The target is an Actinomycetes DNA-binding transcriptional regulator of the MarR family.

Target sequence: MGAVDPSREQATAPAGEAPLASLAELFEAVFERGRDVSPRPLSVSQLRAVVALDHHDGVNLRELAEQLHSTPPLVSRLCDRLEAVGFLERLPSARSRRELTLRLSDRGRAYLRDLRARRREHVETLLAKMSPAGRAALAAGLREYRDLADGESAGMP

Starting minibinder: MSEEDRRELDRAMQILLDRFAAYQRGEISAEEFRRIAERLPAQYPAEVSEYLITFYEVLVALSEQ

Co-folded model of the target and the binder:
Amino acid sequence: MGAVDPSREQATAPAGEAPLASLAELFEAVFERGRDVSPRPLSVSQLRAVVALDHHDGVNLRELAEQLHSTPPLVSRLCDRLEAVGFLERLPSARSRRELTLRLSDRGRAYLRDLRARRREHVETLLAKMSPAGRAALAAGLREYRDLADGESAGMP
Amino acid sequence: MSEEDRRELDRAMQILLDRFAAYQRGEISAEEFRRIAERLPAQYPAEVSEYLITFYEVLVALSEQ
Repeated sequence: MGAVDPSREQATAPAGEAPLASLAELFEAVFERGRDVSPRPLSVSQLRAVVALDHHDGVNLRELAEQLHSTPPLVSRLCDRLEAVGFLERLPSARSRRELTLRLSDRGRAYLRDLRARRREHVETLLAKMSPAGRAALAAGLREYRDLADGESAGMP
Repeated sequence: MSEEDRRELDRAMQILLDRFAAYQRGEISAEEFRRIAERLPAQYPAEVSEYLITFYEVLVALSEQ
């Protein structure tokens, strides 16, 4: 019973470390490629700020800096650039006269919606170019990955 | 992305894969899977959330074959 085909040993990475890091890294690469096809690309830092504001409407500068794992001076400069292109608004805080509230503008929200739509189209286009057998193999691989990870994580009480 | 964010992404991806498998086995409805996928990203840092939205779209596209 020579069921295992040697040509299949072209699997990408070592099992112990690679499945966790490789899957996240793979999606990071696909995600970043989708950004590159945007008609008005933001820098990685600018996009992270836009996404953070979409999640947490009405934060102050310190809170945004914490979400971005950055410092208030660096984030202030990102906000200046986003405000200059009309994606971010600085408004008086209802809670404190000493603080400004940062909010994504209508143009910033529209930019993010368009980017997400283009990413969706990109993913759909790539999957459509795969053969049905290729898509089935990908789905089976993801199920196997999940089963192995569940054995590690789900073994918790 | 930071190492911590990658760990969080991996954990969230596992949750989605588990719920997707349950949906494929008929244990939860498509609407139920969609609700999980809509709520889950908001529980994570913004960068992780965006990757999860993309991952959900991959799973949906794969299910449509």

All structures and binding effects described here come from computation, not from measurement.

## Variant 1: D5E and Q24E

Both swaps sit in helix 1 of the starting design, which docks too uncertainly to assign contacts to Asp5 or Gln24. The variant is predicted to be the stronger binder and becomes the template, the best design so far, on which swaps are made. Its Glu5 forms a salt bridge with target Arg48, while Glu24 finds no steady partner. Glutamate's longer reach may help, but neither swap is tested alone.

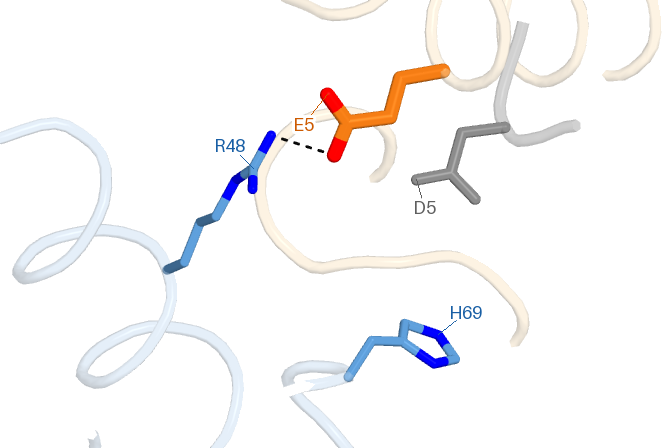
D5E near Arg48 and His69, with the old side chain gray, the new one orange and target residues blue. These views use one predicted model apiece and draw its polar contacts as dashes; some don't hold up in repeat predictions, and the text doesn't count them.

## Variant 2: T54Y and L62Y

In binder helix 3, Thr54 grazes target Phe31, Arg119 and Val123, and Leu62 rests against Leu127 and Leu138. The predicted effect on binding is detrimental, so the template stays. The variant has no reliable placement on the target, possibly because tyrosine is too bulky for one or both sites.

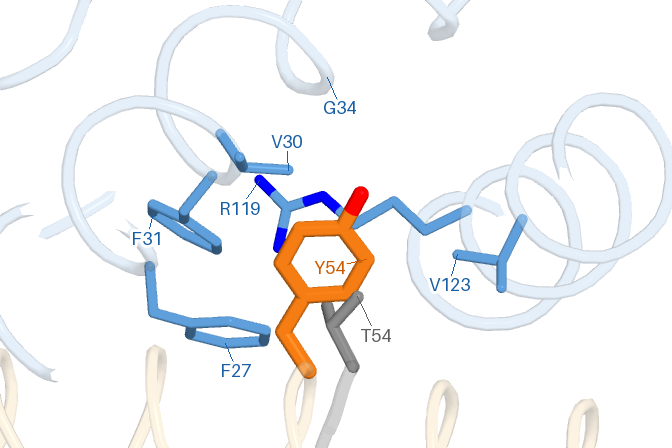
T54Y among target Phe27, Val30, Phe31, Arg119 and Val123.

## Variant 3: E5Q and M13L

In helix 1, Glu5 pairs with target Arg48, and Met13 lies against Leu23, Ala24 and Phe27. One would expect this variant to bind more weakly than the template, and it is dropped. Its docking is uncertain. Glutamine gives up the charge needed for a salt bridge, and branched leucine may fit less well than flexible methionine; either could be responsible.

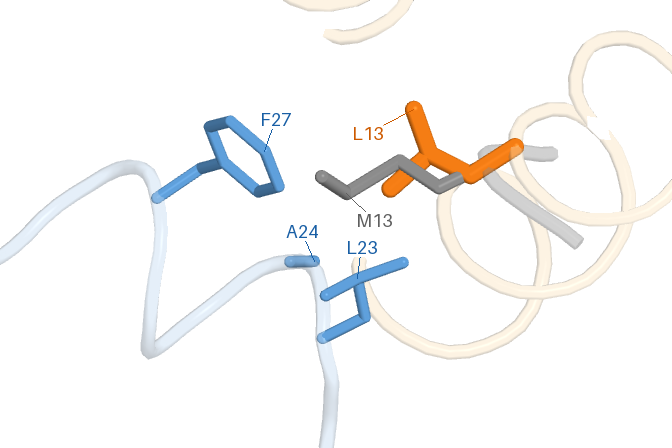
M13L beside target Leu23, Ala24 and Phe27.

## Variant 4: E57F

Glu57, in helix 3, leans on target Arg120. The variant is modelled as by far the stronger binder and replaces the template. Phe57 nestles among target Arg116, Arg119, Arg120 and Val123. Arginine has a hydrocarbon stalk and a flat head, so this charged patch plausibly offers a good seat for a ring. Elsewhere, binder Leu17 gains contact with target Leu142, while Glu5 loses its salt bridge and Gln65 its hydrogen bond to target Arg135.

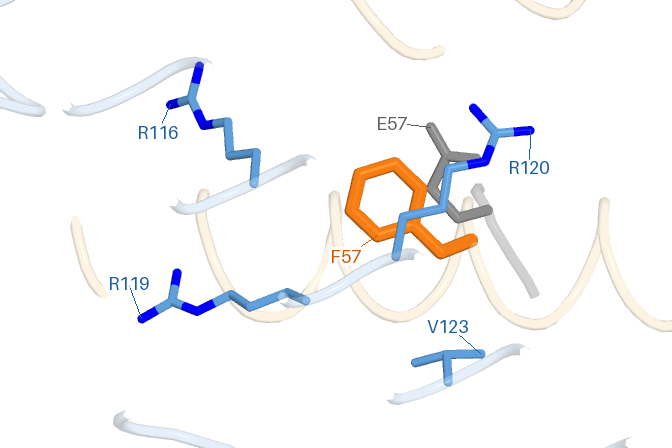
E57F among target Arg116, Arg119, Arg120 and Val123.

## Variant 5: A21W and E50L

Ala21 in helix 1 touches target Arg146. Glu50 in helix 3 contacts target Val51 and forms salt bridges with Arg116 and Arg119. The computed effect on binding is strongly detrimental, and the template is kept. No dependable binding mode emerges. Leucine's inability to form those bridges is a plausible cause, though tryptophan's bulk may also interfere.

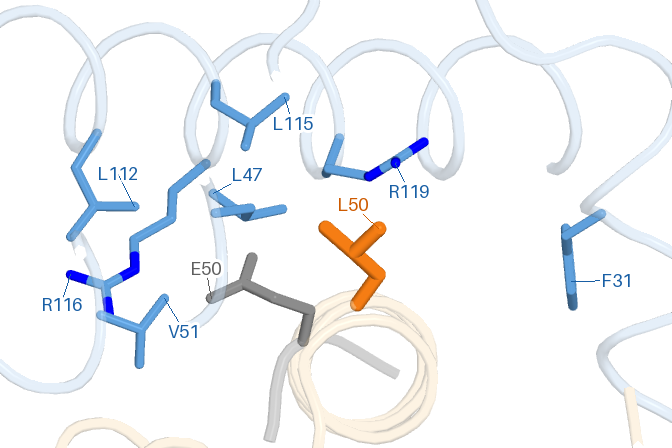
E50L with nearby target residues, including Val51, Leu112, Arg116 and Arg119.

## Variant 6: F57N

The template's Phe57 sits against target Arg116, Arg119, Arg120 and Val123. Weaker binding is expected with asparagine, so phenylalanine stays. Asn57 reaches only Arg120 and Val123, suggesting that a small polar side chain covers too little of this patch.

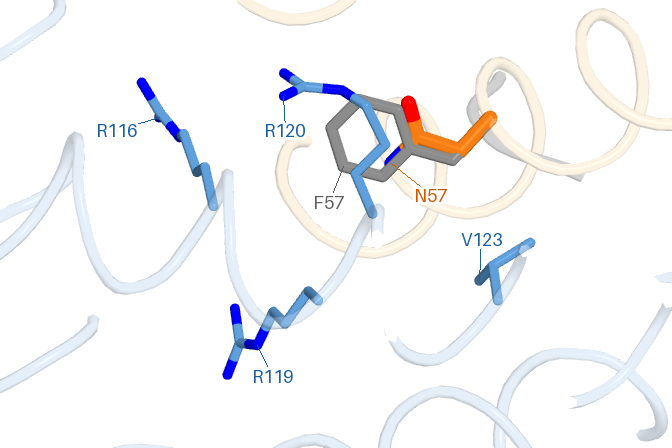
F57N beside target Arg116, Arg119, Arg120 and Val123.

## Variant 7: F57Y

This swap adds a hydroxyl to the same ring, which lies between the target's arginines and Val123. The variant is predicted to be neither stronger nor weaker, leaving the template unchanged. Tyr57 touches target Arg120 and Val123, while binder Asp10 and Phe55 lose contact with target Tyr145 and Leu142, respectively. Asparagine has the same partners as tyrosine, so contacts alone do not explain their different outcomes. The ring may simply bury more surface.

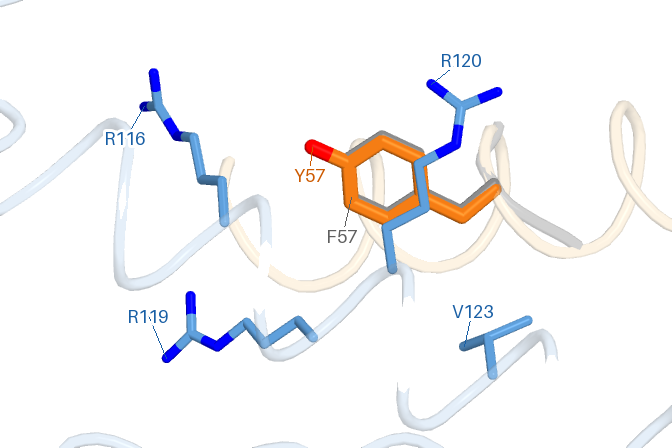
F57Y beside target Arg116, Arg119, Arg120 and Val123.

## Variant 8: A21I

Ala21 meets target Arg146 from helix 1. The modelled effect on binding is neutral, and the swap is not carried forward. Ile21 touches both Arg143 and Arg146, but binder Asp10 and Gln14 disengage from target Tyr145. Binder Asp18 also moves away from the like charge of target Asp150. These gains and losses may cancel.

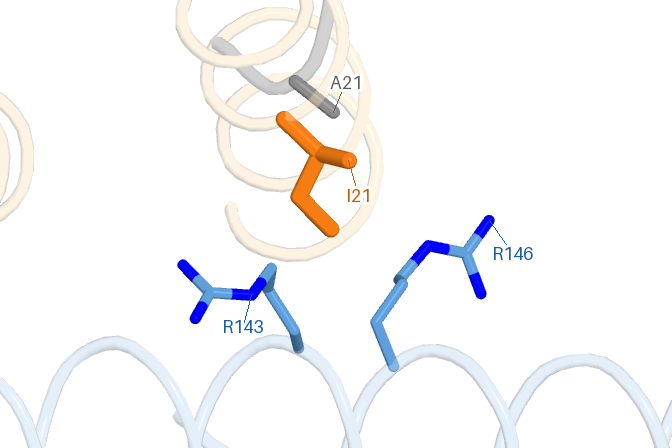
A21I next to target Arg143 and Arg146.

## Variant 9: E24I and T54V

Glu24 in helix 1 brushes target Arg143, and Thr54 in helix 3 rests on target Phe31. One would expect much weaker binding than with the template, which is retained. Ile24 has no stable partner, Val54 touches target Val30 and Phe31, and binder Tyr51 loses its hydrogen bond to target Glu32. Removing an acid near Arg143 may contribute, but these modest changes do not fully explain so large a drop.

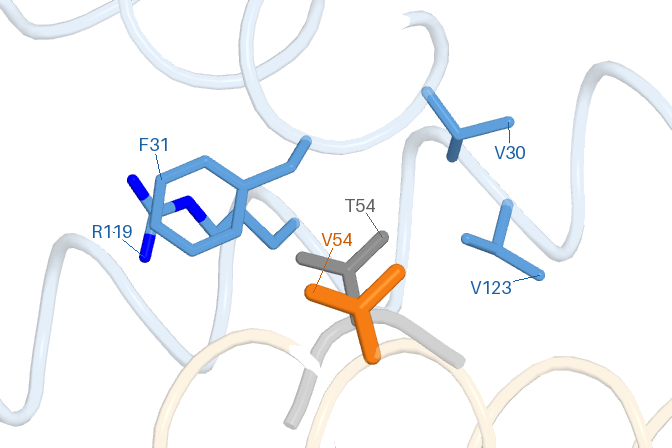
T54V among target Val30, Phe31, Arg119 and Val123.

## Variant 10: R6K and D10I

In helix 1, Arg6 forms a salt bridge with target Glu28. Asp10 touches target Ser22 and hydrogen-bonds to Tyr145 and the Leu23 backbone. The variant is computed to be the weaker binder and is set aside. Lys6 only skims target Glu25 and Glu28. Ile10 contacts target Leu20, as does binder Gln14, which leaves Tyr145. The new nonpolar contact probably fails to repay the lost salt bridge and hydrogen bonds.

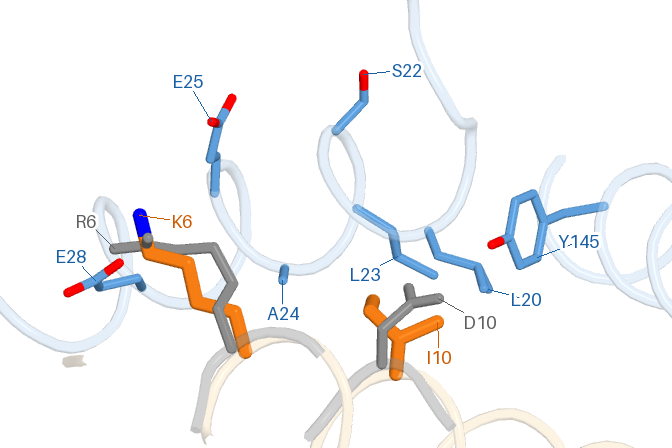
D10I and R6K near target Leu20, Ser22, Leu23, Glu25, Glu28 and Tyr145.

## Variant 11: M13Y

Met13 in helix 1 covers target Leu23, Ala24 and Phe27. The predicted effect on binding is neutral, so methionine remains. Tyr13 keeps Leu23 and Ala24 but not Phe27. Elsewhere, binder Asp10, Val58 and Leu62 gain contacts, while Leu17 releases target Leu142 and Phe57 releases Arg119. The interface seems to accommodate the ring through offsetting adjustments.

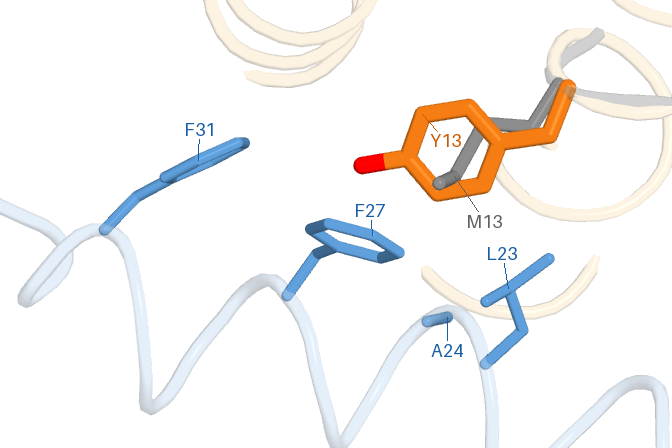
M13Y beside target Leu23, Ala24, Phe27 and Phe31.

## Variant 12: A46D

Ala46 in helix 3 tucks against target Arg48 and Val51. The variant is expected to bind far more weakly than the template and is discarded. Asp46 touches target Val44 and forms a salt bridge with Arg48, but the binder shifts. Despite some new contacts, its Ser49 loses a hydrogen bond to target His55, and its Glu50 parts from Val51 and Arg116. A larger, charged residue apparently cannot fit here without displacing its neighbours.

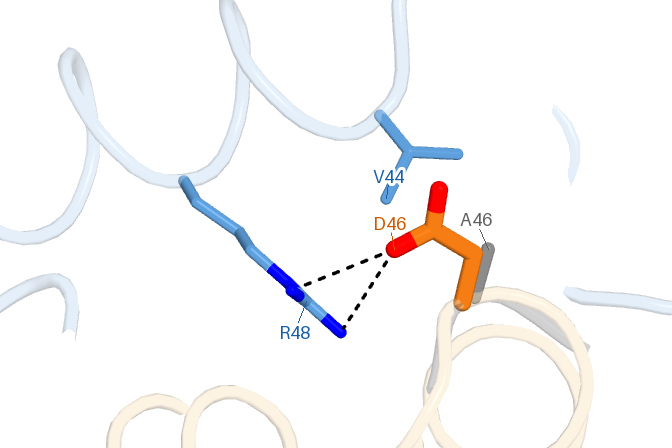
A46D near target Val44 and Arg48, with the old binder overlaid on the new pose.

## Variant 13: A42P and F57E

Ala42 in helix 2 touches target His55, and Phe57 occupies the arginine patch around target Val123. The variant is modelled as much the weaker binder, so the template stands. Pro42 keeps the His55 contact, and Glu57 forms a salt bridge with target Arg120. The binder moves, breaking the links from its Arg6 to target Glu28 and from its Asp10 to the Leu23 backbone. Variant 4 suggests that losing the ring is costly, though proline may add to the damage.

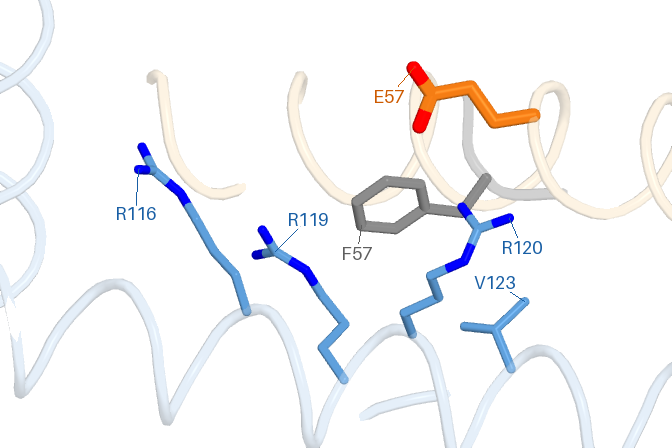
F57E among target Arg116, Arg119, Arg120 and Val123.

## Variant 14: R6M and Y51F

Arg6 pairs with target Glu28, while Tyr51 in helix 3 touches target Phe31 and hydrogen-bonds to Glu32. The computed effect on binding is unfavorable, and neither swap is kept. Met6 turns to target Leu20, and Phe51 to Leu23 and Phe27. Binder Asp10 also loses its hold on target Ser22 and Leu23. Each swap removes a polar group facing a target acid, and new contacts elsewhere apparently do not compensate.

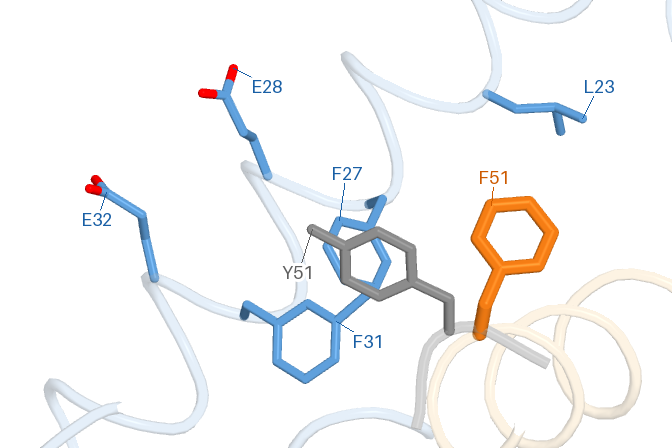
Y51F near target Leu23, Phe27, Glu28, Phe31 and Glu32.

## Variant 15: D10E and T54N

Asp10 engages target Ser22, Tyr145 and the Leu23 backbone, and Thr54 lies on target Phe31. One would expect looser binding, so the template is unchanged. Glu10 hydrogen-bonds to target Ser22, Tyr145 and the Ala24 backbone, and Asn54 still meets Phe31. However, binder Gln14 and Leu17 lose their packing against target Tyr145 and Leu142. The longer acid may nudge helix 1 outward, or asparagine may be too polar for its site.

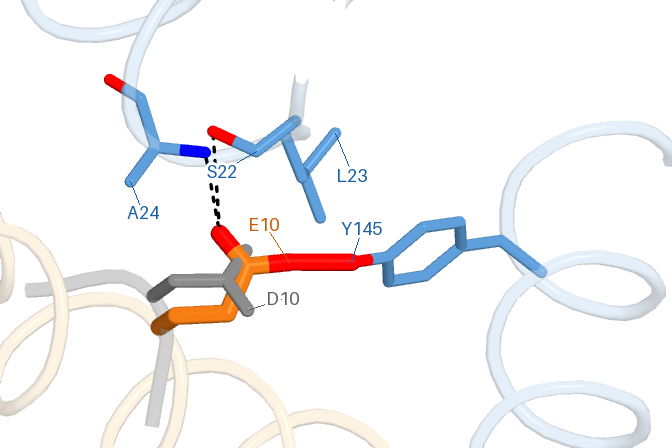
D10E beside target Ser22, Leu23, Ala24 and Tyr145.

## Variant 16: Q14L and F20W

In helix 1, Gln14 touches and hydrogen-bonds to target Tyr145, while Phe20 has no lasting target contact. The variant is predicted to be the stronger binder and becomes the template. Leu14 fits against target Leu23, Tyr145 and Ala149, and Trp20 reaches Ala139 and Arg143. Binder Asp18 gains a salt bridge with target Arg146, and Asp10 trades its Tyr145 hydrogen bond for bonds to Ser22 and the Ala24 backbone. Both swaps plausibly bury more nonpolar surface, but their contributions cannot be separated.

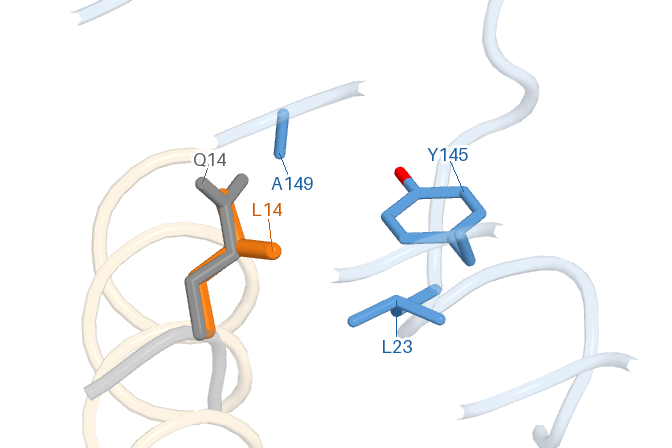
Q14L among target Leu23, Tyr145 and Ala149.

## What the predictions favor

The best design overall is variant 16, which carries D5E, Q14L, F20W, Q24E and E57F. It has a confidently modelled interface and is predicted to bind far better than the start.

Final sequence: MSEEERRELDRAMLILLDRWAAYERGEISAEEFRRIAERLPAQYPAEVSEYLITFYFVLVALSEQ

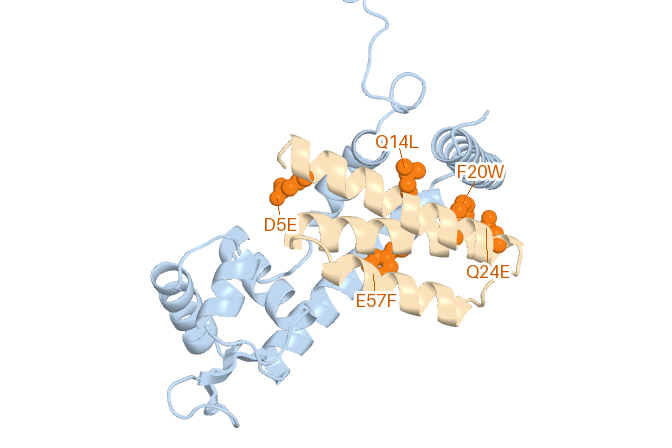
The final complex, with the target pale blue, the binder pale orange and side chains that differ from the start as orange spheres.

The predictions favor an interface carried by binder helices 1 and 3. The clearest preference is an aromatic ring at position 57, phenylalanine or tyrosine, against the target's arginine-rich patch at Val123. Nonpolar packing continues through methionine or tyrosine at 13, Leu14 and Trp20 taken together, and Leu17, Phe55 and Leu62. Position 46 favors small alanine over aspartate.

Around this core, the predictions favor keeping binder Glu50 opposite target Arg116 and Arg119, and Asp10 against the target backbone at Leu23 and Ala24, along with binder Arg6, Tyr51 and Thr54. These preferences are less certain because they come from paired swaps.

The changes to avoid are a small polar or acidic residue at 57, an acid at 46 and, more tentatively, extra bulk at 54 or 62 and nonpolar replacements for the binder's charged contacts. A new salt bridge is not enough to improve predicted binding when it comes at the cost of close packing.